# A nanobody against a DUF5622 protein, mutation by mutation

The target was a DUF5622 domain-containing protein from Thermoprotei, possibly a single domain of the full protein.

Target sequence: MKALIRIVGGAHRIKEIYDSYVKEIKEYNNQIKHTGFYLMPVRKTVKKSRKDPSKVKYNYYYGRYWYLYISTKERGIYVYVGKEKPLESLPDPPKNPLEGVEIIYDGNDILIPEDQFEKVKDLFKGYTSIVEGSKKK

Its site centred on a hydrophobic β-strand surface that included F37, L68, I70, V79 and V81. Around this lay helical H34 and T35, a charged loop bearing K73, E74 and R75, and another loop running through P86 to P91.

Starting nanobody sequence: QVQLQESGGGLVQPGGSLRLSCAASGFTVSDYYMRWYRQAPGEEREFVAFIIPGDGRTNYADSVKGRFTISRDNGKNTLYLQMNSLKPEDTAVYFCVALVSGGRWSWGQGTQVTVSS

Residues are numbered sequentially along each chain, not by an antibody scheme. Every gain, loss and tie described here is a computational estimate, as is every structure. Each variant was built on, and compared with, the best design so far, called the incumbent.

## 1. G102F

G102F underperformed the starting design in silico and was dropped. The binder's G102, in CDR3, had only grazed target H34 and S89. With phenylalanine there, the complex could not be modelled reliably, leaving no contacts to explain the loss.

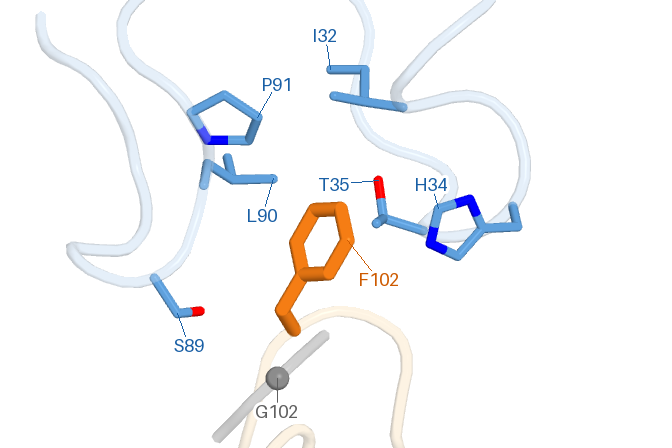
G102F is shown with the old residue in gray, the new side chain in orange, and target I32, H34, T35, S89, L90 and P91 in blue. In every panel, a dashed line is a polar contact in that particular model; the text counts only contacts that most of the models share.

## 2. F50N

F50N was predicted to bind far more tightly and became the incumbent. In CDR2, F50 had rested against target L68, I70 and V79, whereas the smaller asparagine kept only I70. Meanwhile, binder Y33 exchanged target P86 for L68. Since less contact at position 50 gave a better result, the ring may have crowded the strands and kept Y33 from settling.

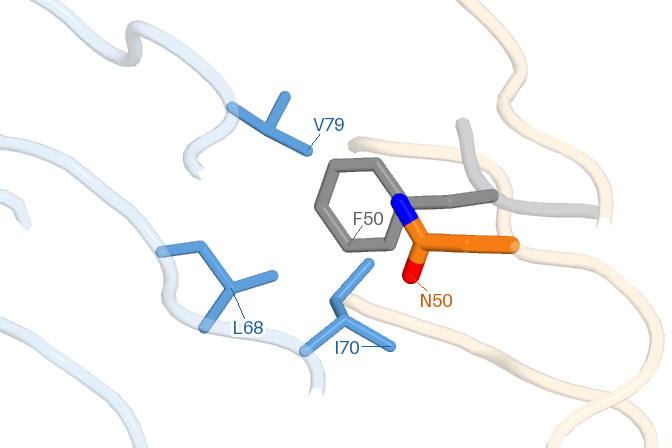
F50N is shown beside target L68, I70 and V79.

## 3. G102F

Tried on the new incumbent, G102F scored far below it. Glycine's faint contact with target H34 and S89 again gave way to an uncertain binding arrangement. Changing CDR2 at position 50 had not made this CDR3 mutation acceptable.

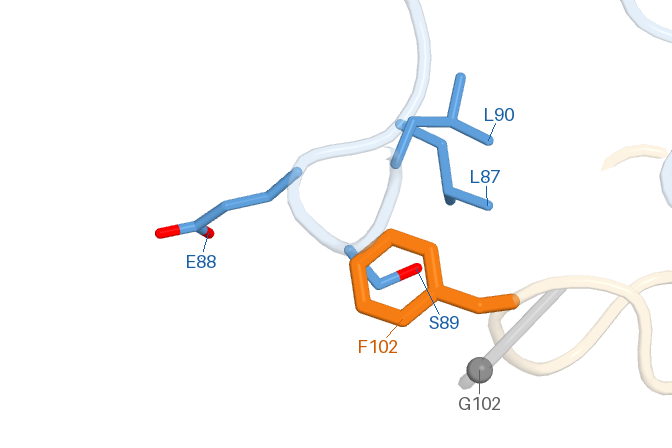
G102F is overlaid on the earlier design's pose, near target L87, E88, S89 and L90.

## 4. R35Y+W105A

R35Y+W105A underperformed by a wide margin in silico. Binder R35, in CDR1, had brushed target L68, Y69 and I70, while W105, in CDR3, had lain against target T35 and hydrogen-bonded to its backbone. The variant could not be placed with confidence. Losing the large indole was a plausible cause, but neither mutation was tested alone.

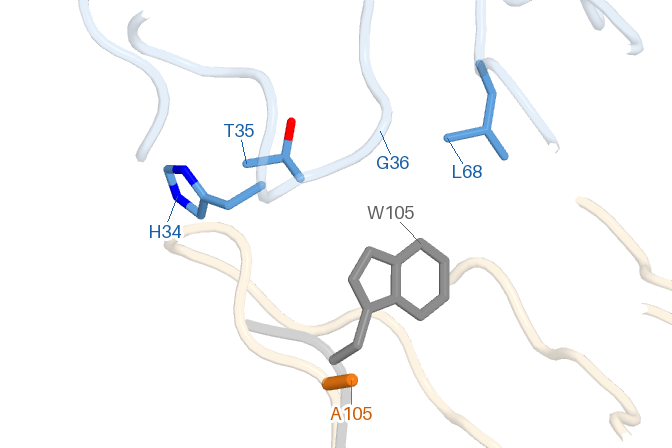
W105A is overlaid on the earlier design's pose, with target H34, T35, G36 and L68.

## 5. Y33N

With Y33N, predicted binding was much weaker. This CDR1 tyrosine had spanned target F37, L68 and V81, and no dependable complex emerged without it. A short, polar amide probably could not cover that hydrophobic patch.

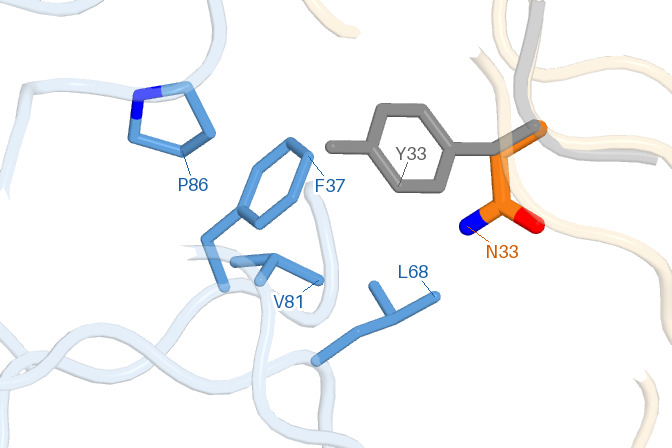
Y33N is superimposed on the earlier design's pose, among target F37, L68, V81 and P86.

## 6. N50W

N50W scored far below the incumbent. Binder N50 had sat against target I70, but the tryptophan variant had no reliable placement. Together with the gain from removing phenylalanine, this suggested limited room at position 50, however hydrophobic the facing surface.

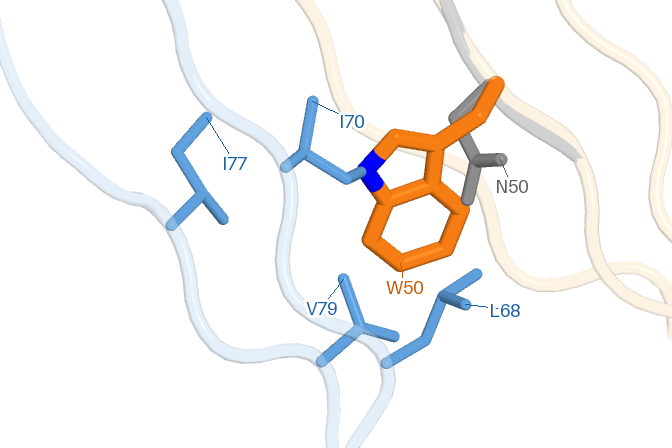
N50W is overlaid on the earlier design's pose, facing target L68, I70, I77 and V79.

## 7. N59V

N59V outperformed the incumbent in silico and was carried forward with F50N. The CDR2 asparagine had only skimmed target I77 and V79, whereas valine nestled against I70 and I77. Similar in size but nonpolar, it probably buried these isoleucines without crowding them.

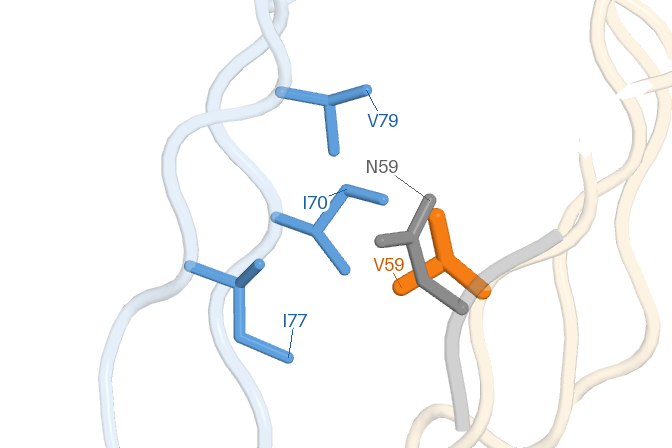
N59V appears with target I70, I77 and V79.

## 8. N50D+V59D

N50D+V59D was predicted to bind far more weakly. Both binder positions had contacted target I70, with V59 also reaching I77, and the variant yielded no trustworthy complex. Burying carboxylates against hydrocarbon is costly because nothing replaces their bound water. That likely mattered here, although each mutation's share was unknown.

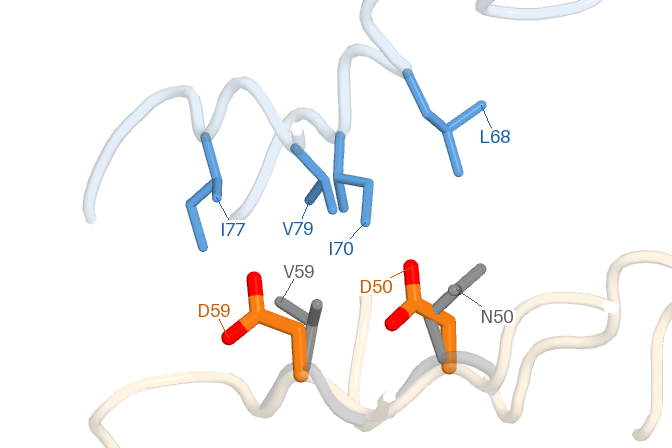
N50D+V59D is overlaid on the earlier design's pose, beside target L68, I70, I77 and V79.

## 9. Y33H+I52V

Y33H+I52V scored below the incumbent. Histidine retained target F37 and L68 but lost V81, and shortening I52 in CDR2 left little contact with target V79. Binder G102 also lost a backbone hydrogen bond to target S89, while binder E46 gained a salt bridge to target K73. That new pairing apparently did not offset the losses, which could not be assigned to either mutation alone.

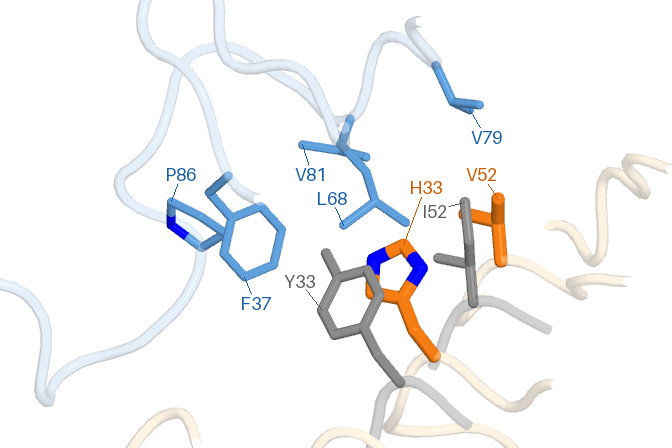
Y33H+I52V is shown against target F37, L68, V79, V81 and P86.

## 10. S101T

S101T scored level with the incumbent and was not retained. Serine and threonine at this CDR3 position both scarcely reached target S89, so the extra methyl group presumably had little to engage.

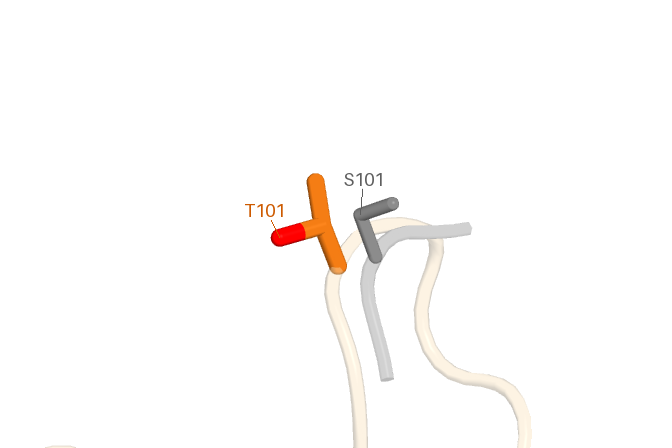
S101T is shown with no target residue near enough to draw.

## 11. Y33V+R57L

Weaker binding was predicted for Y33V+R57L. Valine kept target F37 but gave up L68 and V81. In CDR2, leucine traded arginine's hydrogen bond to the target Y80 backbone for contact with V79. Binder L99 gained target T35, but two more hydrogen bonds disappeared: binder G102 to target S89, and binder W105 to target T35. Reduced coverage, lost bonds or both could have been responsible.

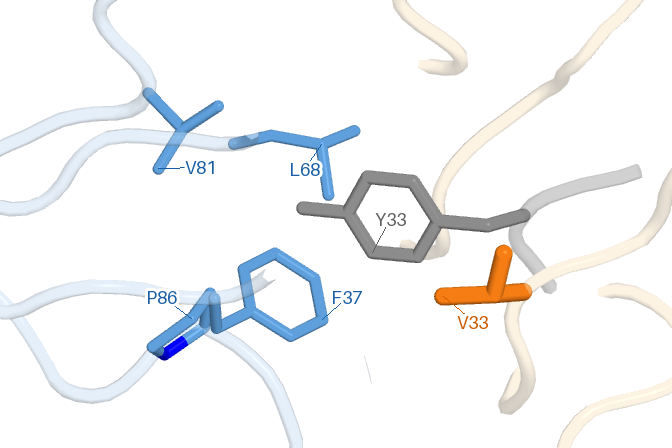
Y33V appears beside target F37, L68, V81 and P86.

## 12. L99G

L99G fell far below the incumbent in silico. The CDR3 leucine had bridged target F37 and L87, whereas glycine hardly reached L87. Binder Y33 picked up target P86 and L87, but this seemingly could not replace a hydrophobic side chain between strand and loop.

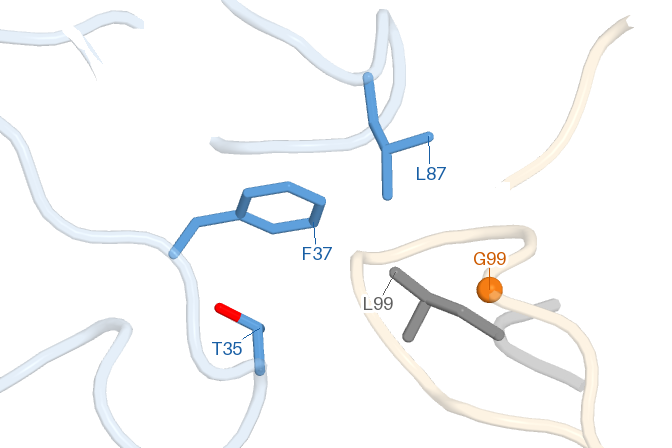
L99G is shown with target T35, F37 and L87.

## 13. G102F+G103Y

G102F+G103Y scored above the incumbent and replaced it, joining F50N and N59V. The binder's glycines had made backbone hydrogen bonds, G102 to target S89 and G103 to target H34. Both bonds survived, and F102 added another to H34 while lying against target H34, S89, L90 and P91. Elsewhere, binder Y32 gained target L87 and binder L99 gained target T35, although binder W105 lost its hydrogen bond to T35.

The phenylalanine appeared to fill space between the target's helix and loop, yet G102F alone had underperformed twice. Its new neighbour at 103, the intervening N59V, or both may have allowed it to fit; no variant separated these possibilities.

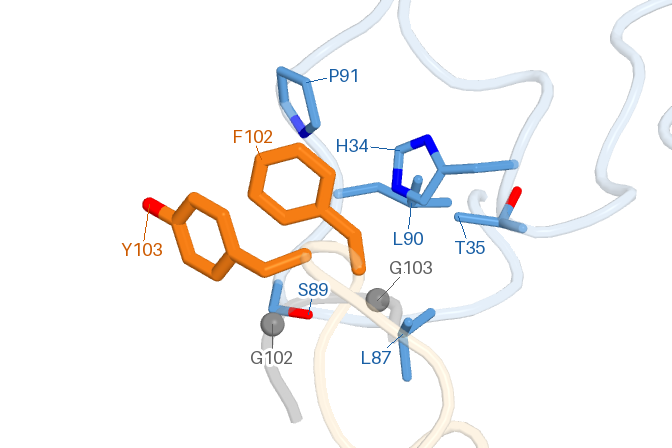
G102F+G103Y is shown among target H34, T35, L87, S89, L90 and P91.

## 14. S101T

On this incumbent, S101T left predicted binding essentially unchanged, and serine stayed. Either residue made only glancing contact with target L87 and S89, consistent with a position at the interface's edge.

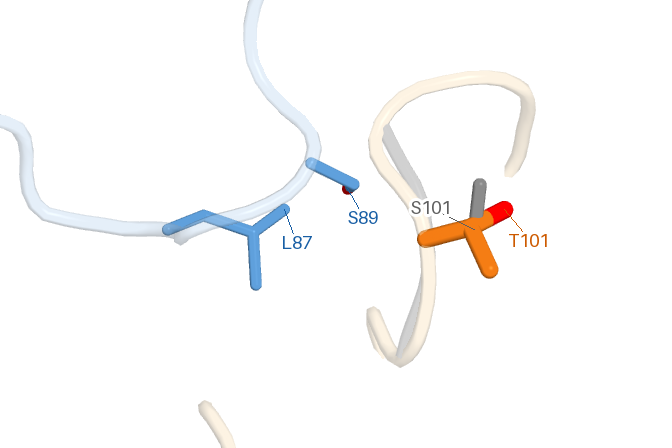
S101T appears near target L87 and S89.

## 15. Y103H

Y103H roughly tied with the incumbent in silico and was not adopted. Histidine preserved the backbone hydrogen bond to target H34, as might be expected for a contact that glycine and tyrosine had also made.

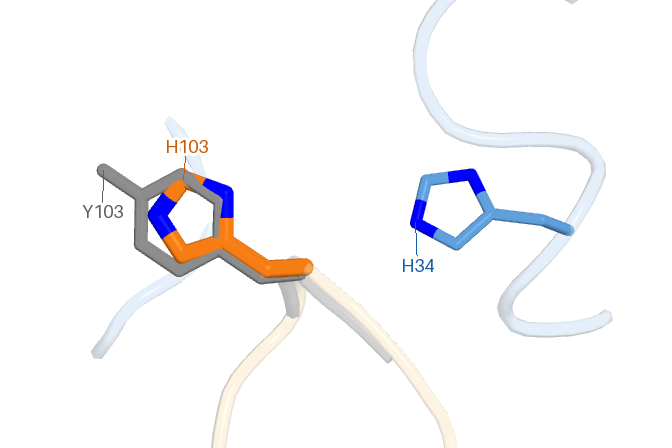
Y103H is shown next to target H34.

## 16. N50R+Y103F

N50R+Y103F underperformed heavily in silico. Binder N50 had touched target I70 and binder Y103 had made its backbone bond to target H34, but the variant's placement was unresolved. Because position 103 had tolerated histidine, suspicion fell on the long, charged arginine facing the hydrophobic strands, though it was not tested alone.

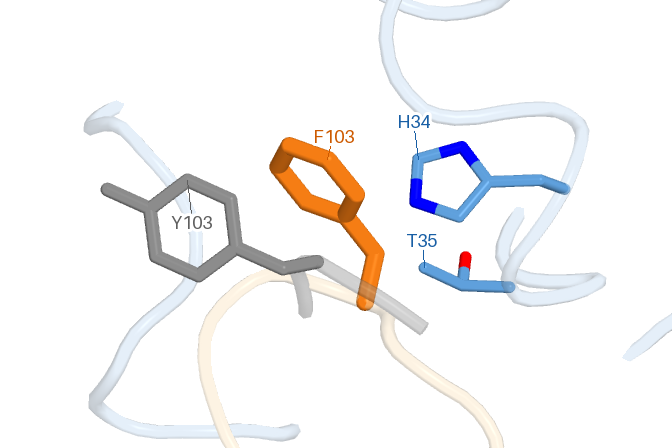
Y103F is overlaid on the earlier design's pose, beside target H34 and T35.

## The final design and what the target wants

The best design was F50N+N59V+G102F+G103Y. It scored far above the start, and its interface was predicted with moderate confidence.

Final nanobody sequence: QVQLQESGGGLVQPGGSLRLSCAASGFTVSDYYMRWYRQAPGEEREFVANIIPGDGRTVYADSVKGRFTISRDNGKNTLYLQMNSLKPEDTAVYFCVALVSFYRWSWGQGTQVTVSS

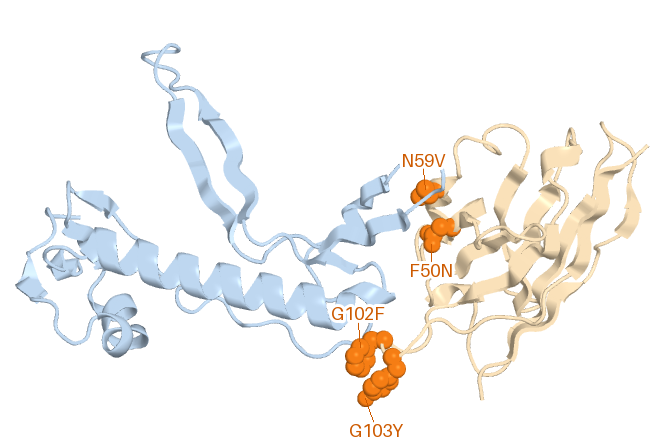
The whole final complex is shown with the target pale blue, the binder pale orange and the side chains of F50N+N59V+G102F+G103Y as orange spheres.

The predictions favored hydrophobic coverage sized to the available space. On the binder, that meant tyrosine at 33 over target F37, L68 and V81, and leucine at 99 between target F37 and L87. Near target I70, they favored compact, neutral asparagine at 50 and nonpolar valine at 59. Phenylalanine at 102 suited the region between target H34 and P91, but was favored only in designs that also carried V59 and a ring at 103.

The modelled interface also retained binder F47 against target I70 and T72, and hydrogen bonds from binder R57 and W105 to the backbones of target Y80 and H34. Salt bridges joined binder E43 and D62 to target K73 and R75. None of these binder residues was tested individually.

Binder position 101 accepted threonine and 103 accepted histidine, without benefit. The predictions argued against shrinking Y33 or L99, against large rings at 50 and, on the weaker evidence of paired mutations, against charge at 50 or 59.